# Designing a minibinder against a LURP-one-related family protein

The target is a LURP-one-related family protein.

Target sequence: MIYHIKQKMLSFKDEFTIYNAQGQELFYVEEKLLSFGKKFFMRDREGREVLSIEEKVLSLLATYEVYIGGQLAATVKKDVSFFRPKYTIQGLDWEIQGDFLAHDYRITEDGRTIANVSKAYLSWSDTYQIDIVDEDYADVLLGIVIVIDAVLASEQKE

Starting binder: QITERERRQNRLMVKLAMQRVRSRGDSPRNRRRMRRLRELLEELDAGTPGVLEAAQAARDADIASQ

All structures and outcomes here come from computing and comparing predicted complexes, not from measurement.

## Around the target's I68–A73 and G91–D93 stretches

The first design carries M13→Q in binder helix 1 and performs about like the start in silico. Methionine only grazes target Q71 and A73, while glutamine hydrogen-bonds to the backbone of target I68. Binder R11 also stops packing against target D136. The new bond brings no net gain, and M13 stays.

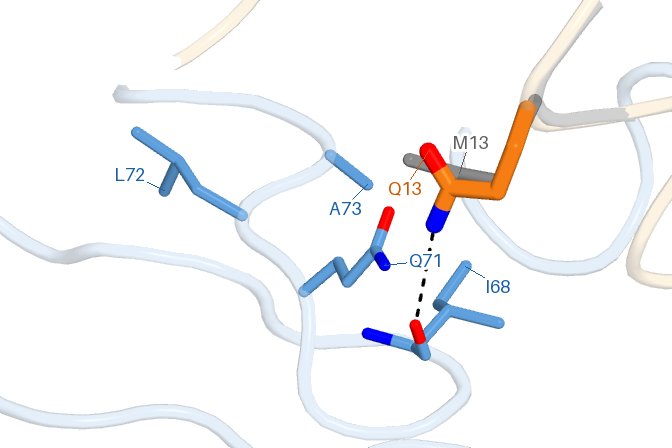
M13→Q, with the old side chain in gray, the new one in orange, and target I68, Q71, L72 and A73 in blue. Dashes in these pictures mark polar contacts in a single prediction; only those that persist from model to model count as bonds in the text.

S23→T, further along helix 1, is expected to make little difference. Serine hardly reaches target D93, whereas threonine, one methyl group larger, rests against it. Binder R11 again loses its packing with target D136, and the substitution is not kept.

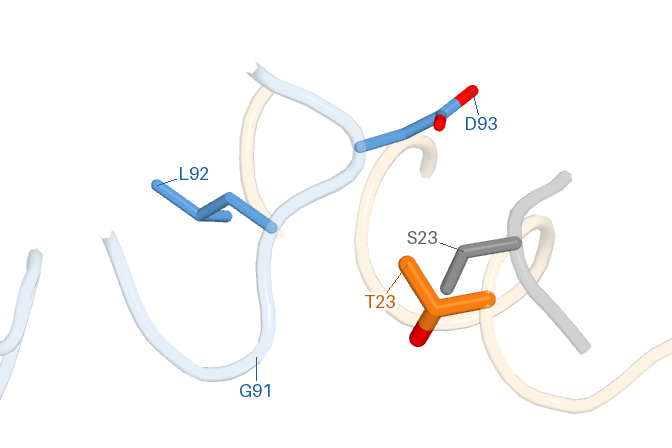
S23→T beside target G91, L92 and D93.

With R59→S in helix 3, predicted binding is essentially unchanged. Arginine lies against target Q71, but the short serine holds no lasting contact. Elsewhere, binder R5 leaves the like-charged target R48 for a salt bridge with target D139, so losses and gains may cancel. The start remains the best design so far.

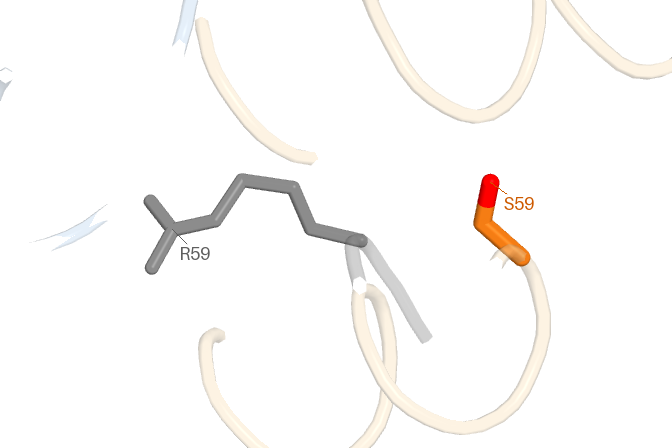
R59→S, with the old binder overlaid on the new pose and no target residue near enough to draw.

R20→K in helix 1 comes out level in silico. Lysine keeps arginine's packing against target L92 but gives up its hydrogen bond to the backbone of target A73. That bond appears dispensable when the side chain is still long and positive. R20 is retained.

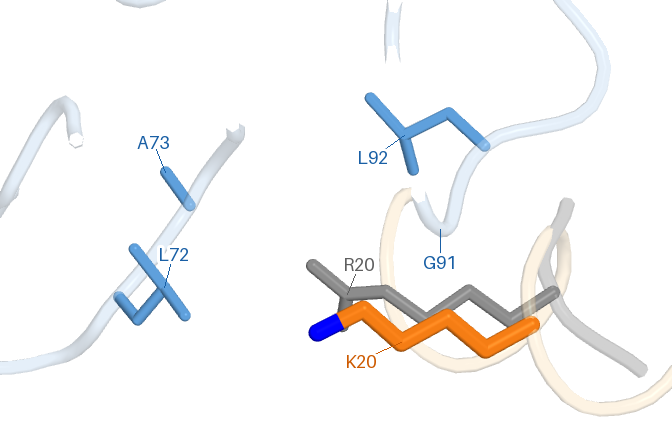
R20→K with target L72, A73, G91 and L92.

S23→K is expected to help. Serine's light touch on target D93 gives way to an equally light one on target G91 and L92, while binder M13 settles against target Q71 and binder R5 stops packing against target R48. A positive charge plausibly suits the loop bearing target D93, although this model shows no salt bridge from K23. This becomes the best design so far.

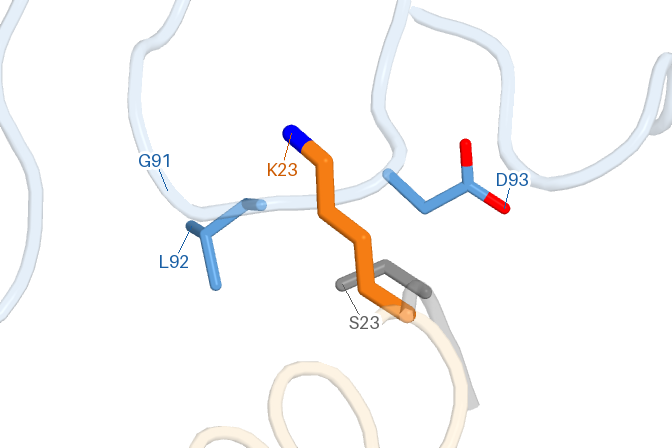
S23→K next to target G91, L92 and D93.

## Helix 2 and the middle of helix 1

The design with E43→Q underperforms the K23 design in silico. Neither side chain at this helix 2 position has a steady contact with the target. Binder D60 gains a hydrogen bond to target Q71 and binder R20 comes away from target L92, but these indirect changes do not clearly explain the result. E43 stays.

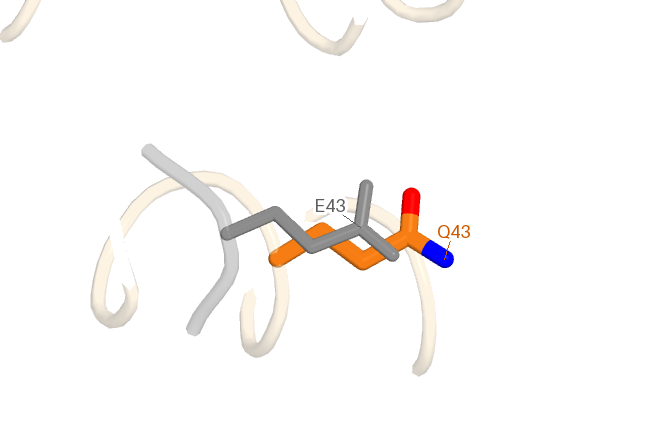
E43→Q, with no target residue close enough to show.

L16→H is expected to give a weaker binder. Leucine sits among target A73, L92, W94 and Y137, a largely hydrophobic patch. Histidine keeps the first two and hydrogen-bonds to the backbone of target A73, but it loses both aromatic partners, and the pose shifts. A polar ring probably fits this patch less well than leucine, which is retained.

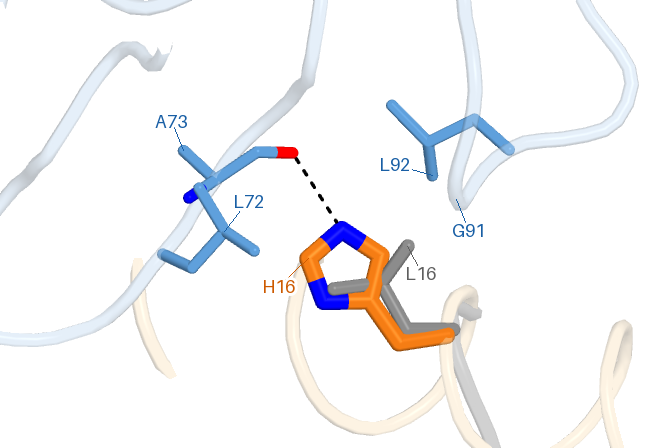
L16→H near target L72, A73, G91 and L92, with the old binder superposed on the new pose.

R11→N is expected to hurt badly. Arginine forms a salt bridge with target D136, which the shorter, neutral asparagine cannot do. Losing that charge pair is a likely cause, but the variant has no reliable predicted pose, so its contacts cannot be read. The substitution is dropped.

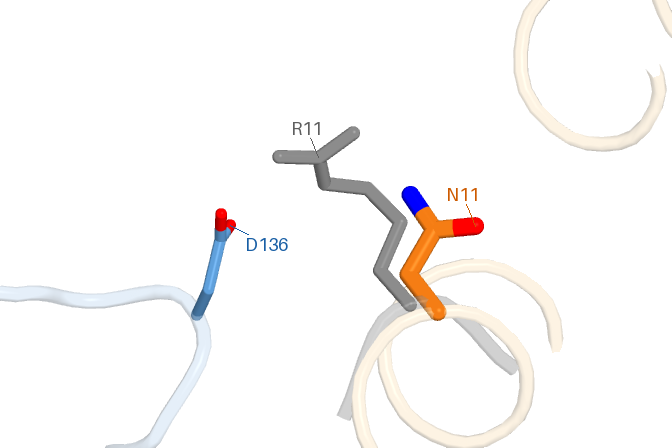
R11→N with target D136.

## Helix 3 and the later turns of helix 1

With R59→I, the design far outperforms the best design so far in silico. Arginine packs against and hydrogen-bonds to target Q71, yet isoleucine only brushes it, so the local contacts do not explain the gain. In helix 1, binder Q19 trades a hydrogen bond to the backbone of target D93 for one to target Y137, and binder K23 settles onto target G91 and L92. Binder L16 and I63 each lose a packing contact. One possibility is that a hydrophobic residue at 59 helps seat the binder's helices, as serine would not. I59 is carried forward with K23.

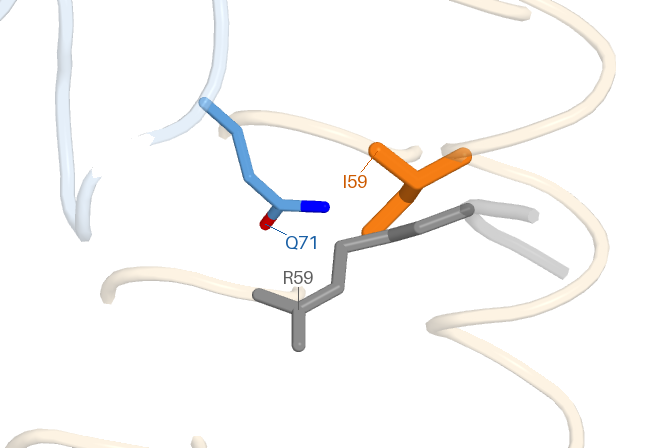
R59→I beside target Q71.

R20→F is expected to make a much weaker binder. Arginine lies along target G91 and L92 and hydrogen-bonds to the backbone of target A73, whereas phenylalanine keeps only the G91 contact. Since lysine also lacks that bond and is tolerated, the loss of positive charge or flexible reach is the likelier problem. R20 stays.

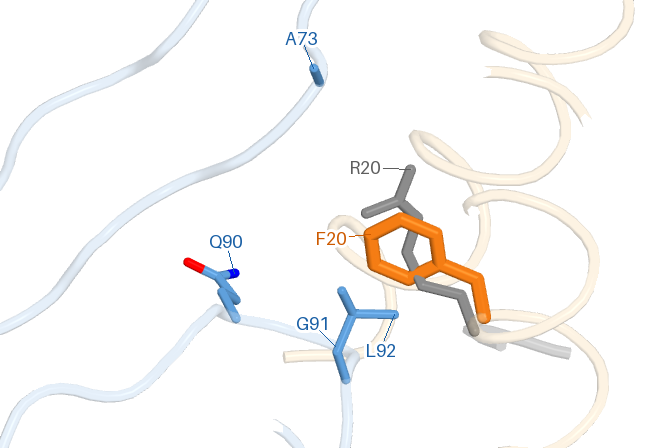
R20→F among target A73, Q90, G91 and L92.

I59→N underperforms by a wide margin in silico. Both side chains merely skim target Q71, but elsewhere binder L12 loses its packing with target I68, and binder Q19 with target E109. Asparagine is close to isoleucine in size, so alongside the arginine and serine results this suggests that hydrophobic character matters here. Isoleucine is kept.

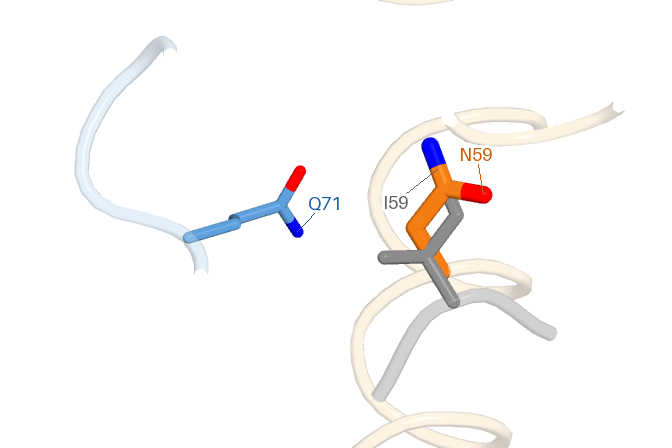
I59→N next to target Q71.

R20→Q is expected to hurt severely. No trustworthy pose emerges to compare with arginine's contacts at target A73, G91 and L92. Glutamine is flexible and can donate hydrogen bonds, but it is shorter and uncharged. Taken together, the variants at 20 point to a need for a long, positive side chain, and arginine remains.

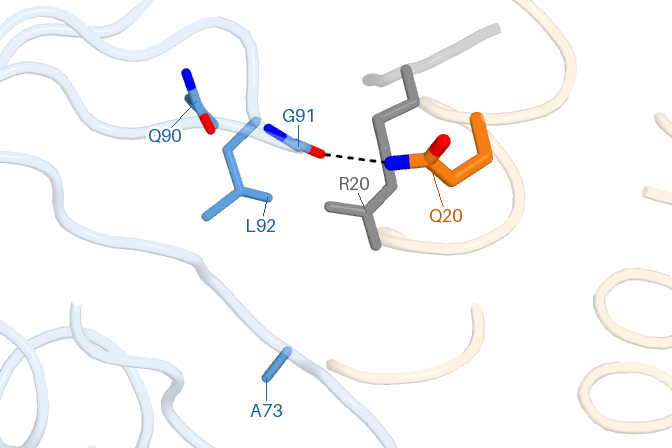
R20→Q with target A73, Q90, G91 and L92.

Q19→M is expected neither to help nor to hurt. Glutamine hydrogen-bonds to target W94, E109 and Y137, while methionine packs against those same residues and target L92. This mixed polar and aromatic site seems to accept packing in exchange for hydrogen bonds. The best design so far keeps Q19.

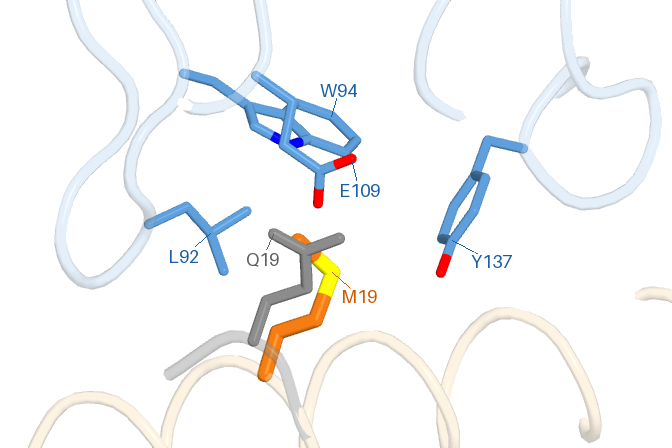
Q19→M among target L92, W94, E109 and Y137.

## The start of helix 1 and the surface around target Q71

R5→F is expected to yield a stronger binder. Arginine puts a positive charge close to target R48, whereas phenylalanine packs against both R48 and V50 of the target. The ring probably relieves repulsion while covering nonpolar surface, though the two effects cannot be separated here. Binder Q9 also gains a hydrogen bond to the backbone of target V50, and binder M13 and L16 reach target I68 and V140, respectively. F5 joins K23 and I59 in the best design so far.

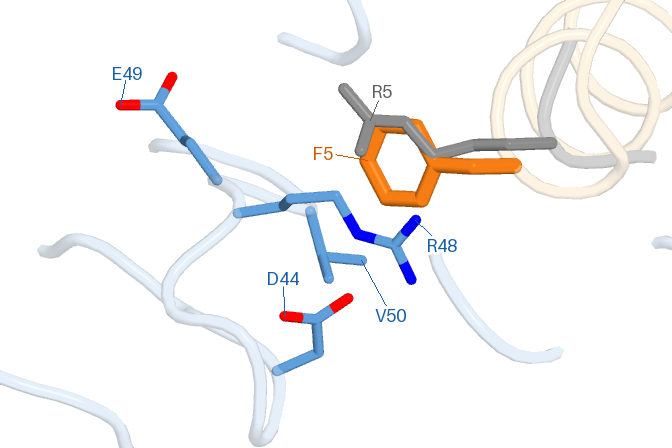
R5→F near target D44, R48, E49 and V50.

One turn along, R8→N leaves the in silico performance about where it is. Arginine's salt bridge with target D139 disappears, and asparagine finds no stable partner. The contrast with R11→N is instructive, because two salt bridges on the same helix can differ greatly in apparent importance. R8 is kept.

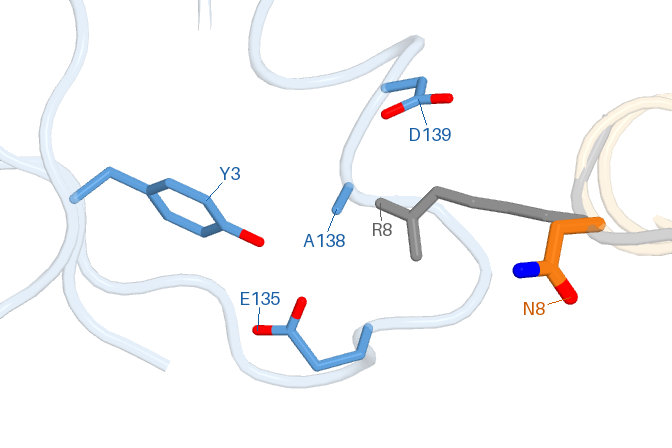
R8→N with target Y3, E135, A138 and D139.

D60→N in helix 3 has no appreciable predicted effect. Aspartate and asparagine both hydrogen-bond to target Q71, and a neutral amide partner like this presumably has little need of the negative charge. The substitution is not carried forward.

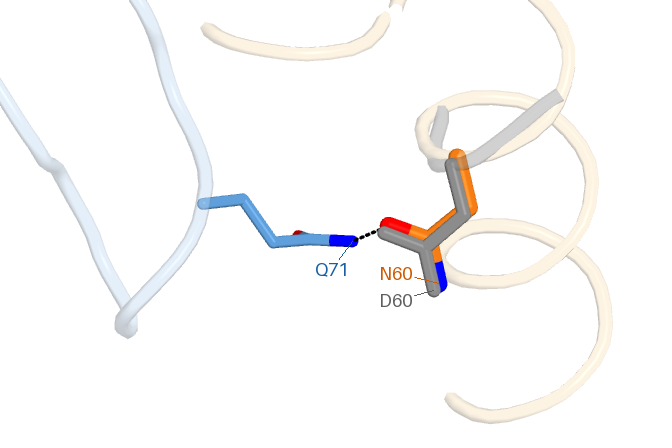
D60→N beside target Q71.

The M13→G design underperforms heavily in silico. In the best design so far, methionine lies across target I68, Q71 and A73, and glycine keeps none of those contacts. Binder L16 and Q19 also shift from target W94 toward target L92. Since glutamine is tolerated in the starting design, the likely cost is the missing side chain, perhaps along with glycine's tendency to loosen helices. M13 stays.

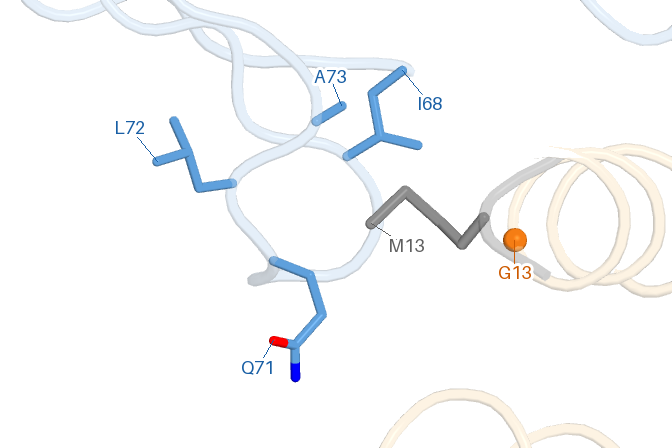
M13→G with target I68, Q71, L72 and A73.

## The whole interface

The best design overall carries R5→F/S23→K/R59→I. It far outperforms the start in silico, and its interface is predicted with confidence.

Final binder: QITEFERRQNRLMVKLAMQRVRKRGDSPRNRRRMRRLRELLEELDAGTPGVLEAAQAAIDADIASQ

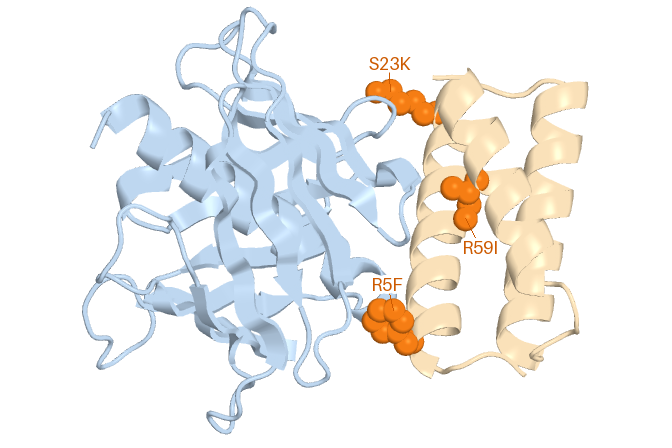
The final complex, with the target in pale blue, the binder in pale orange and the side chains that differ from the start as orange spheres.

The predictions favor a binder whose helix 1 carries most of the interface around a hydrophobic center. Binder L12, M13 and L16 together cover target I68, A73, W94, Y137 and V140. Position 16 prefers leucine to histidine, and position 13 appears to need a substantial side chain. Near the start of the helix, an aromatic residue at 5 suits target R48 and V50 better than arginine does.

Around that center, the models favor long, positive side chains at particular sites. Binder R11 pairs with target D136, arginine or lysine at 20 lies against target L92, and K23 forms a salt bridge with target D93 in the final model. Binder K15 also pairs with target D134 and D136, though no design tests it. On helix 3, which rests on target Q71, isoleucine is strongly preferred at 59 over the polar residues tried. Binder positions 8 and 60 tolerate asparagine, and 19 tolerates methionine.

The predictions argue against neutral replacements at binder positions 11 and 20, glycine at 13, a polar ring at 16 and a polar side chain at 59. They also favor keeping binder E43, even though it makes no steady contact with the target.